Editing a minibinder against a LAGLIDADG homing endonuclease

The target is a homing endonuclease LAGLIDADG domain-containing protein from the Parcubacteria group.

Target sequence: MKLRDLEEVKREVEEIRDESGKRVDEKIKPLVIGLRRWGINTEFSCQGHRRSKSEVLSFPSVEISPKDYKKVKKLISAFGGNSWILKKERWSTKEGIPKITLRLVPRNKNGRKLIRMQKDAIEFGKFLQELPEDWFKRNKL

Starting binder: MIEVEIWLDGEPVEILLVPDEKEMEEVIEEARKEFKKKGKKSLIVKAELDDGTTIGYREVNLN

Predicted structure:
């Protein structure tokens, strides 16, 4: 895996804007930075949304290119192999050409609260930002 | 029943229940009409299948 300069990646992520001009959500930003440090191309990201005190509408997520599948699987394994998963997504578009993406999401085993998922996303991001370049060689991953 | 989420400009705005993918196609078309009428920049309509796969539709209005 090719490691990128952390300060360069941080500046890059601060400059990301979506189609509406929105910046990367603060609570998913550490994970986006961590993934990009490890050379993962990230697209759409979201820190999660709540409809009400008792109802979570969406969880933290990062859209991943299928070409990065093996790399991301290794990063998940390094952090804690059962904490995050990659879900396959199949999209149609106005142009009619199907598009496949992966969505990196926390495992929702117990209907977990949004705040805990957001904290886990921040921790995963910090872990990826601090993980040594040679960790995978030392651990044969 | 399939739970369908509609997202406009990166924000989830609606959740619907539809019986199958045929009905989901109708939801997509109605969402596209509303998306354009309201002048939104991005549309996502998605559902999660029993195997965890997401299927959906996305469109960007480039103006």
């Amino acid at each position: 895996m090719k490691l990128r300069d952390l300060e360069e990646v941080k500046r890059e992520v601060e400059e990301i804007r979506d189609e509406s001009g929105k910046r990367v959500d603060e609570k998913i930003k550490p994970l986006v930075i961590g993934l990009r440090r490890w050379g993962i191309n990230t697209e759409f990201s979201c820190q999660g949304h709540r409809r009400s005190k008792s109802e979570v509408l969406s969880f933290p997520s990062v859209e991943i290119s299928p070409k990065d599948y093996k790399k991301v699987k290794k990063l998940i394994s390094a952090f804690g192999g059962n904490s995050w998963i990659l879900k396959k997504e199949r999209w149609s578009t106005k142009e009619g050409i199907p598009k496949i993406t992966l969505r990196l999401v926390p495992r929702n085993k117990n209907g977990r609260k949004l705040i805990r998922m957001q904290k886990d996303a921040i921790e995963f991001g910090k872990f990826l930002q601090e993980l040594p370049e040679d960790w995978f060689k030392r651990n044969k991953l | 029943m399939i739970e369908v989420e509609i997202w406009l400009d990166g924000e989830p705005v609606e959740i619907l229940l539809v019986p199958d993918e045929k009905e989901m196609e109708e939801v997509i078309e109605e969402a596209r009409k509303e998306f354009k009428k309201k002048g939104k920049k991005s549309l996502i309509v998605k559902a999660e299948l029993d195997d965890g796969t997401t299927i959906g539709y996305r469109e960007v209005n480039l103006n």

Every structure here is computed, and every outcome comes from comparing predictions rather than from measurement.

Q: What does Y57H, in the binder's fourth strand, do?

A: Computed binding goes down, so the starting design remains the current lead. Tyr57 lies against target Ser92, Thr93 and Lys94 and hydrogen-bonds to the Lys94 backbone. The variant cannot be placed reliably, perhaps because histidine covers less of that stretch.

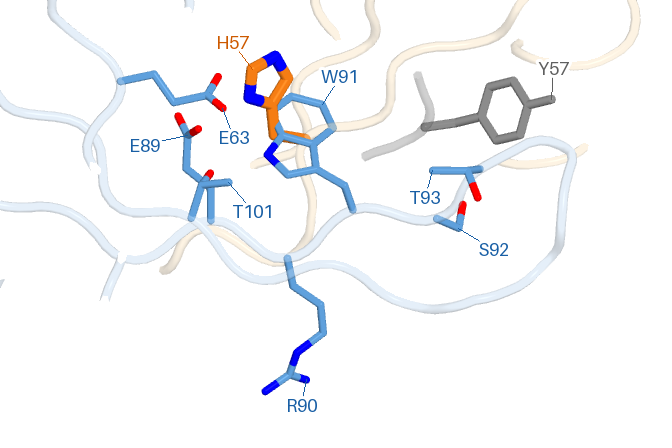
Y57H overlaid on the earlier pose, with the old side chain gray, the new one orange and target residues, including Ser92 and Thr93, blue. Each close-up shows one of several predicted models, with close polar atoms joined by dashes; the text goes by what most predictions agree on, which may be fewer bonds.

Q: What about E59D, further along that strand?

A: This is a better predicted binder and becomes the current lead. Glu59 only rests against target Lys94, while Asp59 also forms a salt bridge with it. The shorter acid may position its charge better, though a new bridge from binder Glu3 to target Arg51 could contribute.

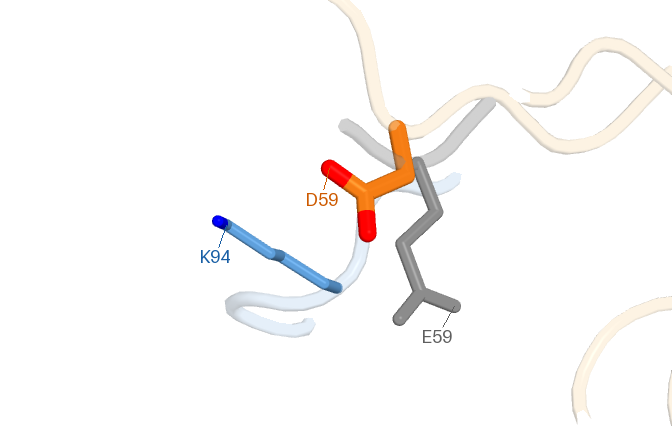
E59D beside target Lys94.

Q: How does T54I, also in the fourth strand, fare?

A: The modelled interaction gets weaker, and the edit is dropped. Thr54 pairs its backbone with target Lys88 and Arg90 and touches Glu89 and Trp91. Isoleucine keeps the branched shape without the hydroxyl, but its pose is too uncertain to show what changes.

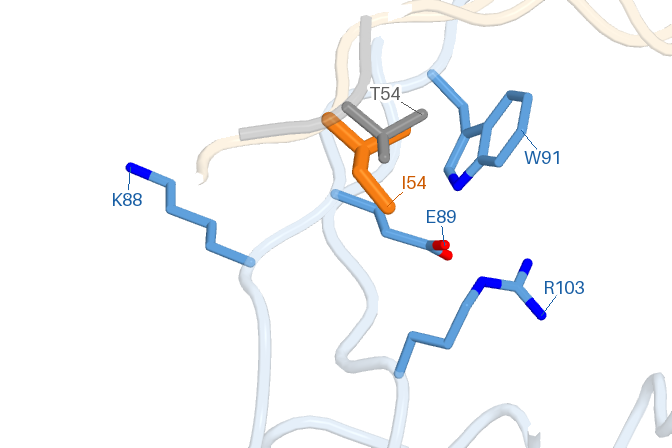
T54I with target Lys88, Glu89, Trp91 and Arg103.

Q: What happens with E11Y, in the second strand?

A: Computed binding is about the same, so the current lead stays. Glu11 makes a salt bridge to target Lys22 and a hydrogen bond to His49. Tyrosine lies against both instead, apparently an even trade of polar bonds for ring contact.

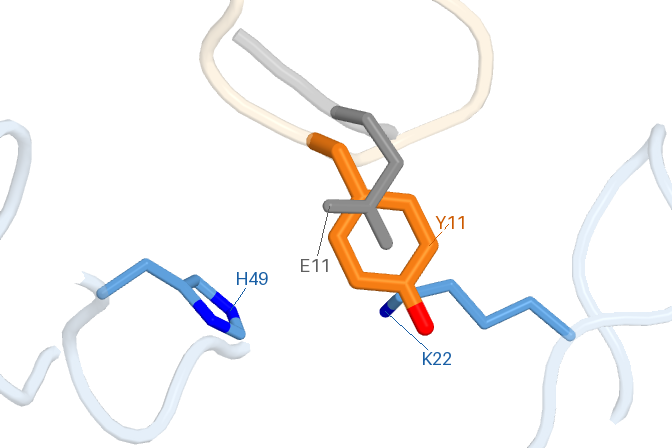
E11Y with target Lys22 and His49.

Q: And E11Y together with K46R in the third strand and T53S and D59E in the fourth?

A: Computed binding goes up, and all four edits carry forward. Arg46 keeps lysine's contact with target Trp91 and adds a salt bridge to Glu89, despite the nearby positive charge of target Arg103. Tyr11 behaves as before, Ser53 loosens contact with target Lys88, and Glu59 gives up the Lys94 bridge. Arginine's reach is a plausible cause, but no variant isolates it.

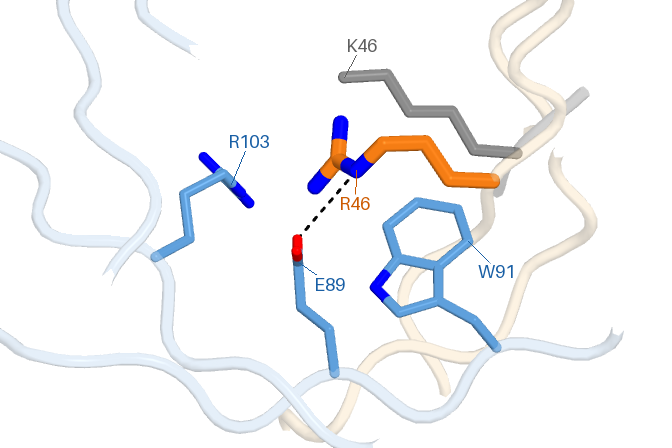
K46R with target Glu89, Trp91 and Arg103.

Q: What comes of combining second-strand E14D, loop edit D50P and T54I?

A: The modelled interaction gets stronger, making this the current lead. Glu14 only grazes target Arg51, whereas Asp14 forms a salt bridge with it. Position 50 stays off the interface. Ile54 loses the backbone bond to target Lys88, keeps the one to Arg90 and adds contact with Lys87. Since T54I alone lowers computed binding in an earlier background, its effect may depend on the surrounding sequence.

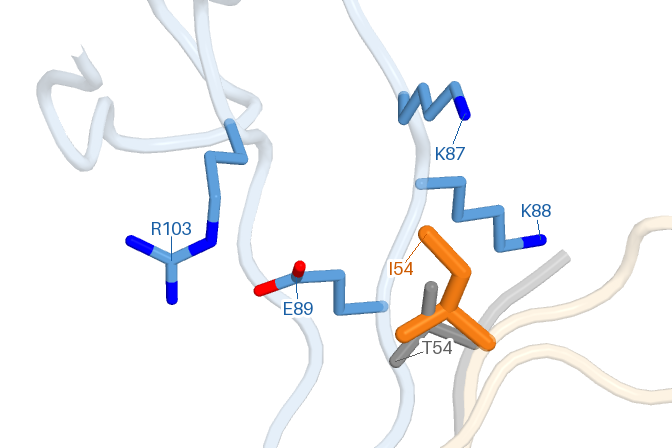
T54I among target Lys87, Lys88, Glu89 and Arg103.

Q: How do loop edit D9E, third-strand E48A and E59D work together?

A: Computed binding falls sharply, and the edits are discarded. In the current lead, Asp9 touches target Ser20, Glu48 bridges to Lys87 and Glu59 meets Lys94. The variant has no dependable pose. Alanine cannot keep that bridge, which may matter, and E59D's earlier benefit does not rescue this combination.

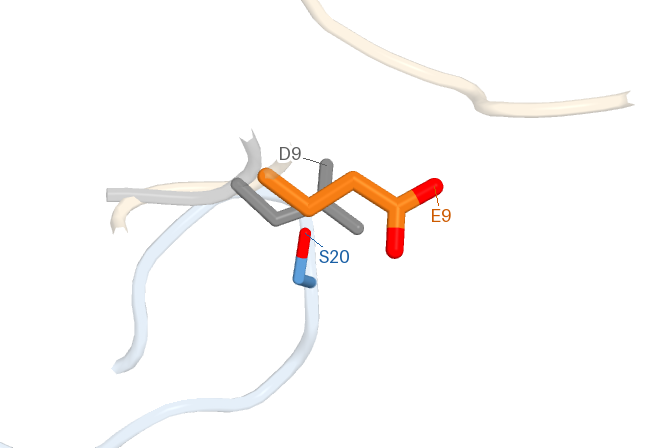
D9E beside target Ser20.

Q: What follows from first-strand W7N with D9Q, Y11Q and R46Q?

A: The result is a far poorer predicted binder and is set aside. Trp7 covers target Phe44, Cys46 and Ser58, Asp9 meets Ser20, Tyr11 meets Lys22 and His49, and Arg46 lies on Trp91 and Arg103. Replacing large rings and charges with neutral amides probably removes too much contact, and no convincing complex emerges.

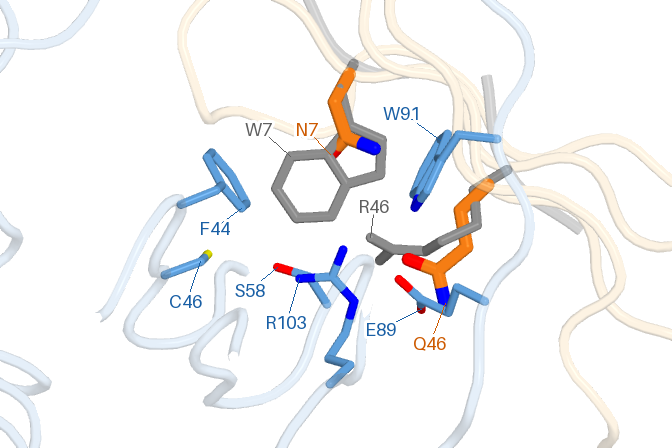
R46Q and W7N overlaid on the earlier pose, near target Phe44, Cys46, Glu89 and Trp91.

Q: What do M24R and I28L in the helix do alongside loop edit D51N?

A: They give a better predicted binder, which becomes the current lead. None of these positions holds a steady contact with the target, before or after. Elsewhere, binder Ile44 gains contact with target Phe44, and binder Arg58 no longer sits near the like-charged target Lys99. The effect seems indirect, and the contacts do not settle its cause.

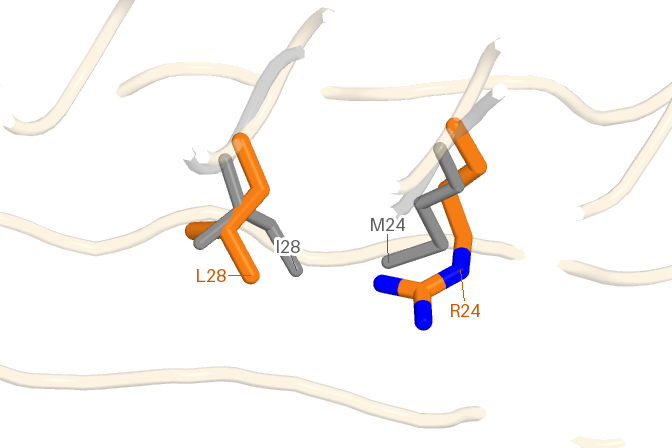
M24R and I28L, with no target residue close enough to draw.

Q: How about L17Y, in the second strand?

A: The modelled interaction hardly changes, and Leu17 stays. Neither side chain engages the target, so the added ring presumably has nothing to work with.

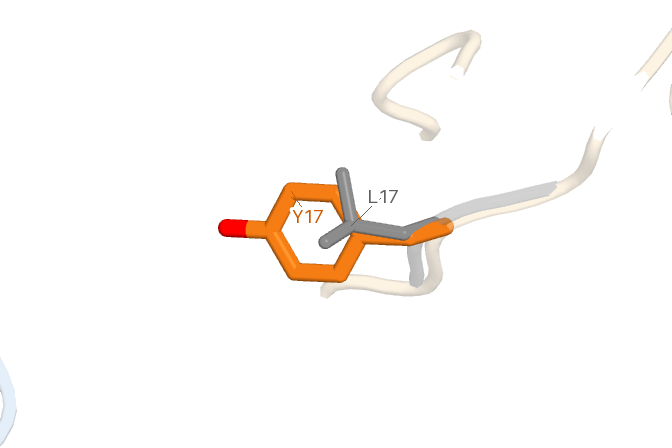
L17Y, with no target residue in range.

Q: What is the effect of D14E, helix edit R32D and fourth-strand R58Y?

A: Computed binding goes down steeply, so none is kept. Asp14 bridges to target Arg51, and Arg32 just brushes Lys94. Arg58 bridges to target Glu63, lies on Trp91 and pairs its backbone with Ser92. Tyrosine cannot supply that charge, a likely cost, although the variant's placement is too doubtful to confirm it.

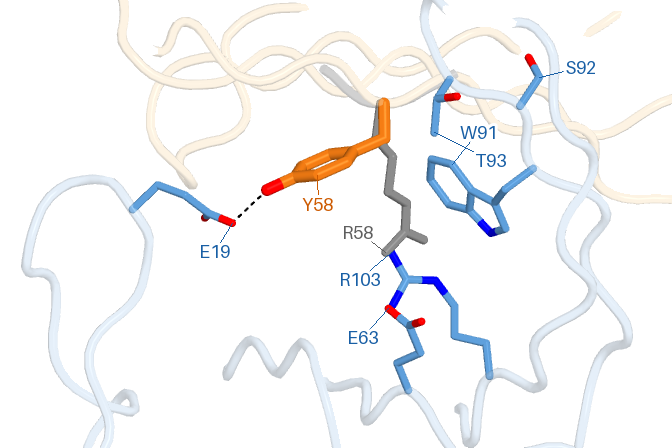
R58Y near target Glu63, Trp91, Ser92 and Arg103.

Q: Where does I15V, in the second strand, leave things?

A: Predicted binding stays roughly level, and the current lead keeps Ile15. Both side chains touch target Leu57, suggesting that this hydrophobic contact does not need isoleucine's extra carbon.

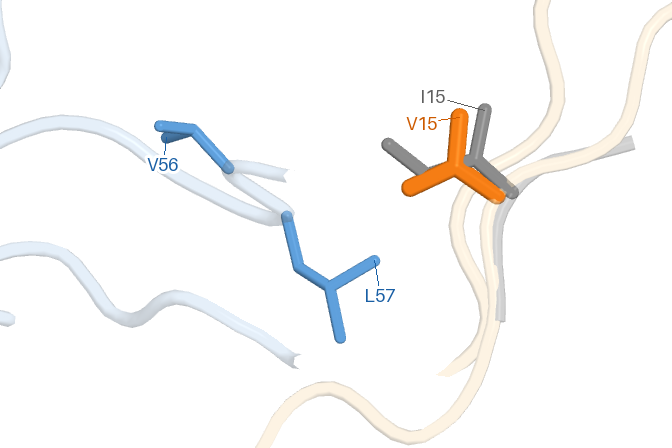
I15V beside target Val56 and Leu57.

Q: What happens when Y11D and neighbouring P12M join I54D?

A: The modelled interaction gets much weaker, and the variant is dropped. Tyr11 rests on target Lys22 and His49, Pro12 fits against His49, Leu57 and Ser58, and Ile54 lies on Glu89. No reliable pose remains. Asp54 may repel target Glu89, and losing the rings at 11 and 12 may spoil the fit around His49.

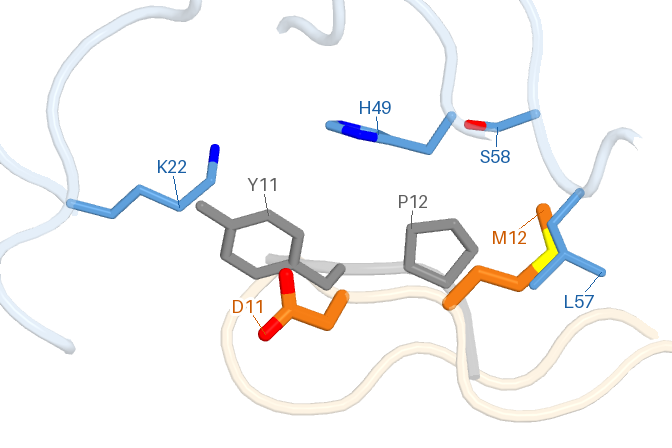
P12M and Y11D overlaid on the earlier pose, with target Lys22, His49, Leu57 and Ser58.

Q: What about I54L, R58H and E59Y, all in the fourth strand?

A: This is a much poorer predicted binder, so the current lead stands. Ile54 contacts target Glu89, Arg58 bridges to Glu63 and Glu59 touches Lys94, but where their replacements sit is unclear. Histidine is shorter than arginine and mostly neutral, so loss of the Glu63 bridge is again a suspect.

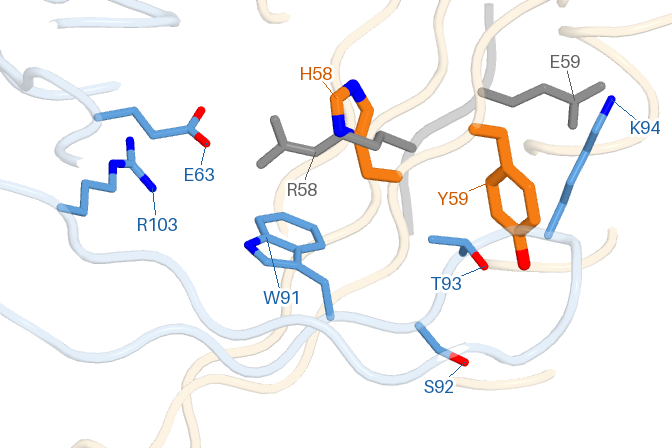
R58H and E59Y near target Glu63, Trp91 and Lys94.

Q: How does loop edit G10N fare with helix edits E30A and F35A and fourth-strand S53E?

A: Computed binding goes up, and this becomes the current lead. Gly10 scarcely reaches the target, whereas Asn10 hydrogen-bonds to its Asp18 and Glu19 and leans on Phe44. Binder Asp9 also gains a hydrogen bond to target Ser20. The other edited positions make no lasting contact, so an amide facing this acidic loop is the likeliest explanation, though it is not tested alone.

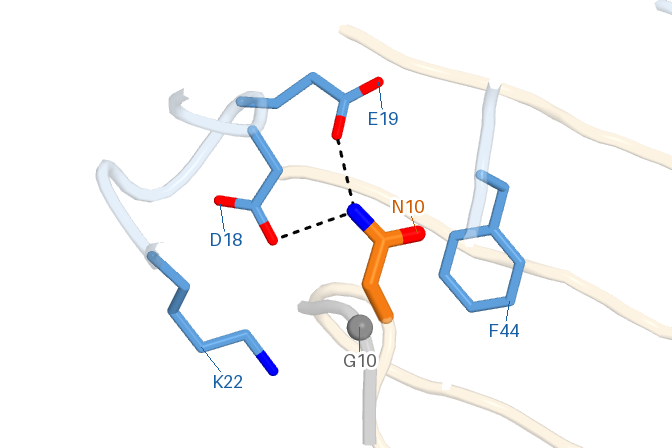
G10N with target Asp18, Glu19, Lys22 and Phe44.

Q: What do Y11E, D14E, I15V and I54T do as a set?

A: The modelled interaction gets weaker, and they are not kept. Glu11 trades contact with target His49 for a bridge to Lys22, and Val15 still touches Leu57. Glu14 keeps the Arg51 bridge but approaches target Glu55. Thr54 loses contact with target Lys87, which bridges to binder Glu48 instead. Repulsion and lost packing may outweigh the added salt bridges.

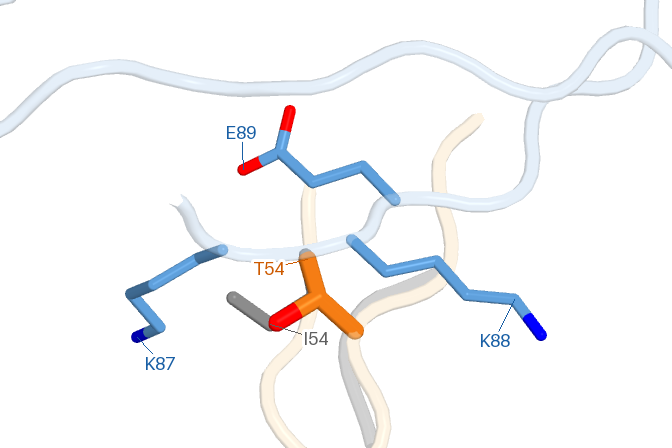
I54T with target Lys87, Lys88 and Glu89.

Q: What results from loop edit K41H with E48D, I54L and Y57S?

A: Computed binding drops a long way, leaving the current lead in place. Lys41 and Glu48 have little target contact here, while Ile54 meets target Lys87 and Glu89, and Tyr57 covers Thr93 and Lys94. That points toward the fourth-strand edits, although there is no trustworthy pose to inspect.

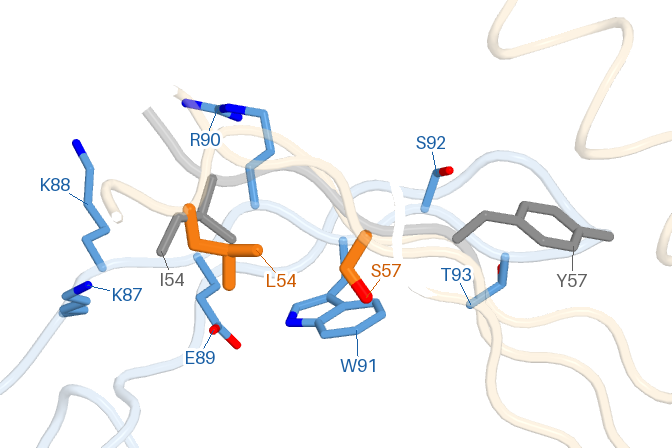
I54L and Y57S overlaid on the earlier pose, along target Lys87 to Thr93.

The best design overall is the variant that adds G10N, E30A, F35A and S53E. It is a far better predicted binder than the start, with a confidently modelled interface.

Final binder: MIEVEIWLDNYPVDILLVPDEKEREEVLEAARKEAKKKGKKSLIVRAELPNGEIIGYREVNLN

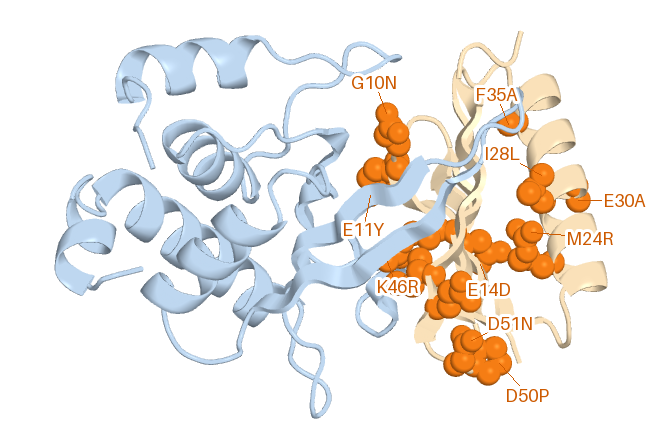
The final complex, with the target pale blue, the binder pale orange and side chains that differ from the start as orange spheres.

The predictions favor a binder whose strand pairs with target Arg90 and Ser92 through the backbone at positions 54, 56 and 58. Along it, they favor arginine at 58 for target Glu63 and Trp91, tyrosine at 57 for Thr93 and Lys94, and, depending on context, isoleucine at 54. Next door, binder Arg46 suits target Glu89 and Trp91.

Across the rest of the site, the favored binder sets Trp7, Tyr11, Pro12 and a branched hydrophobic residue at 15 against target Phe44, Cys46, His49 and Leu57. It offers Asn10 to the target's acidic loop and the short acid Asp14 to its Arg51.

The predictions argue against shrinking binder Tyr57, removing the charge at 58, swapping interface rings for small polar groups, or putting aspartate or leucine at 54. Most of these warnings come from combined edits, so the share of each remains uncertain.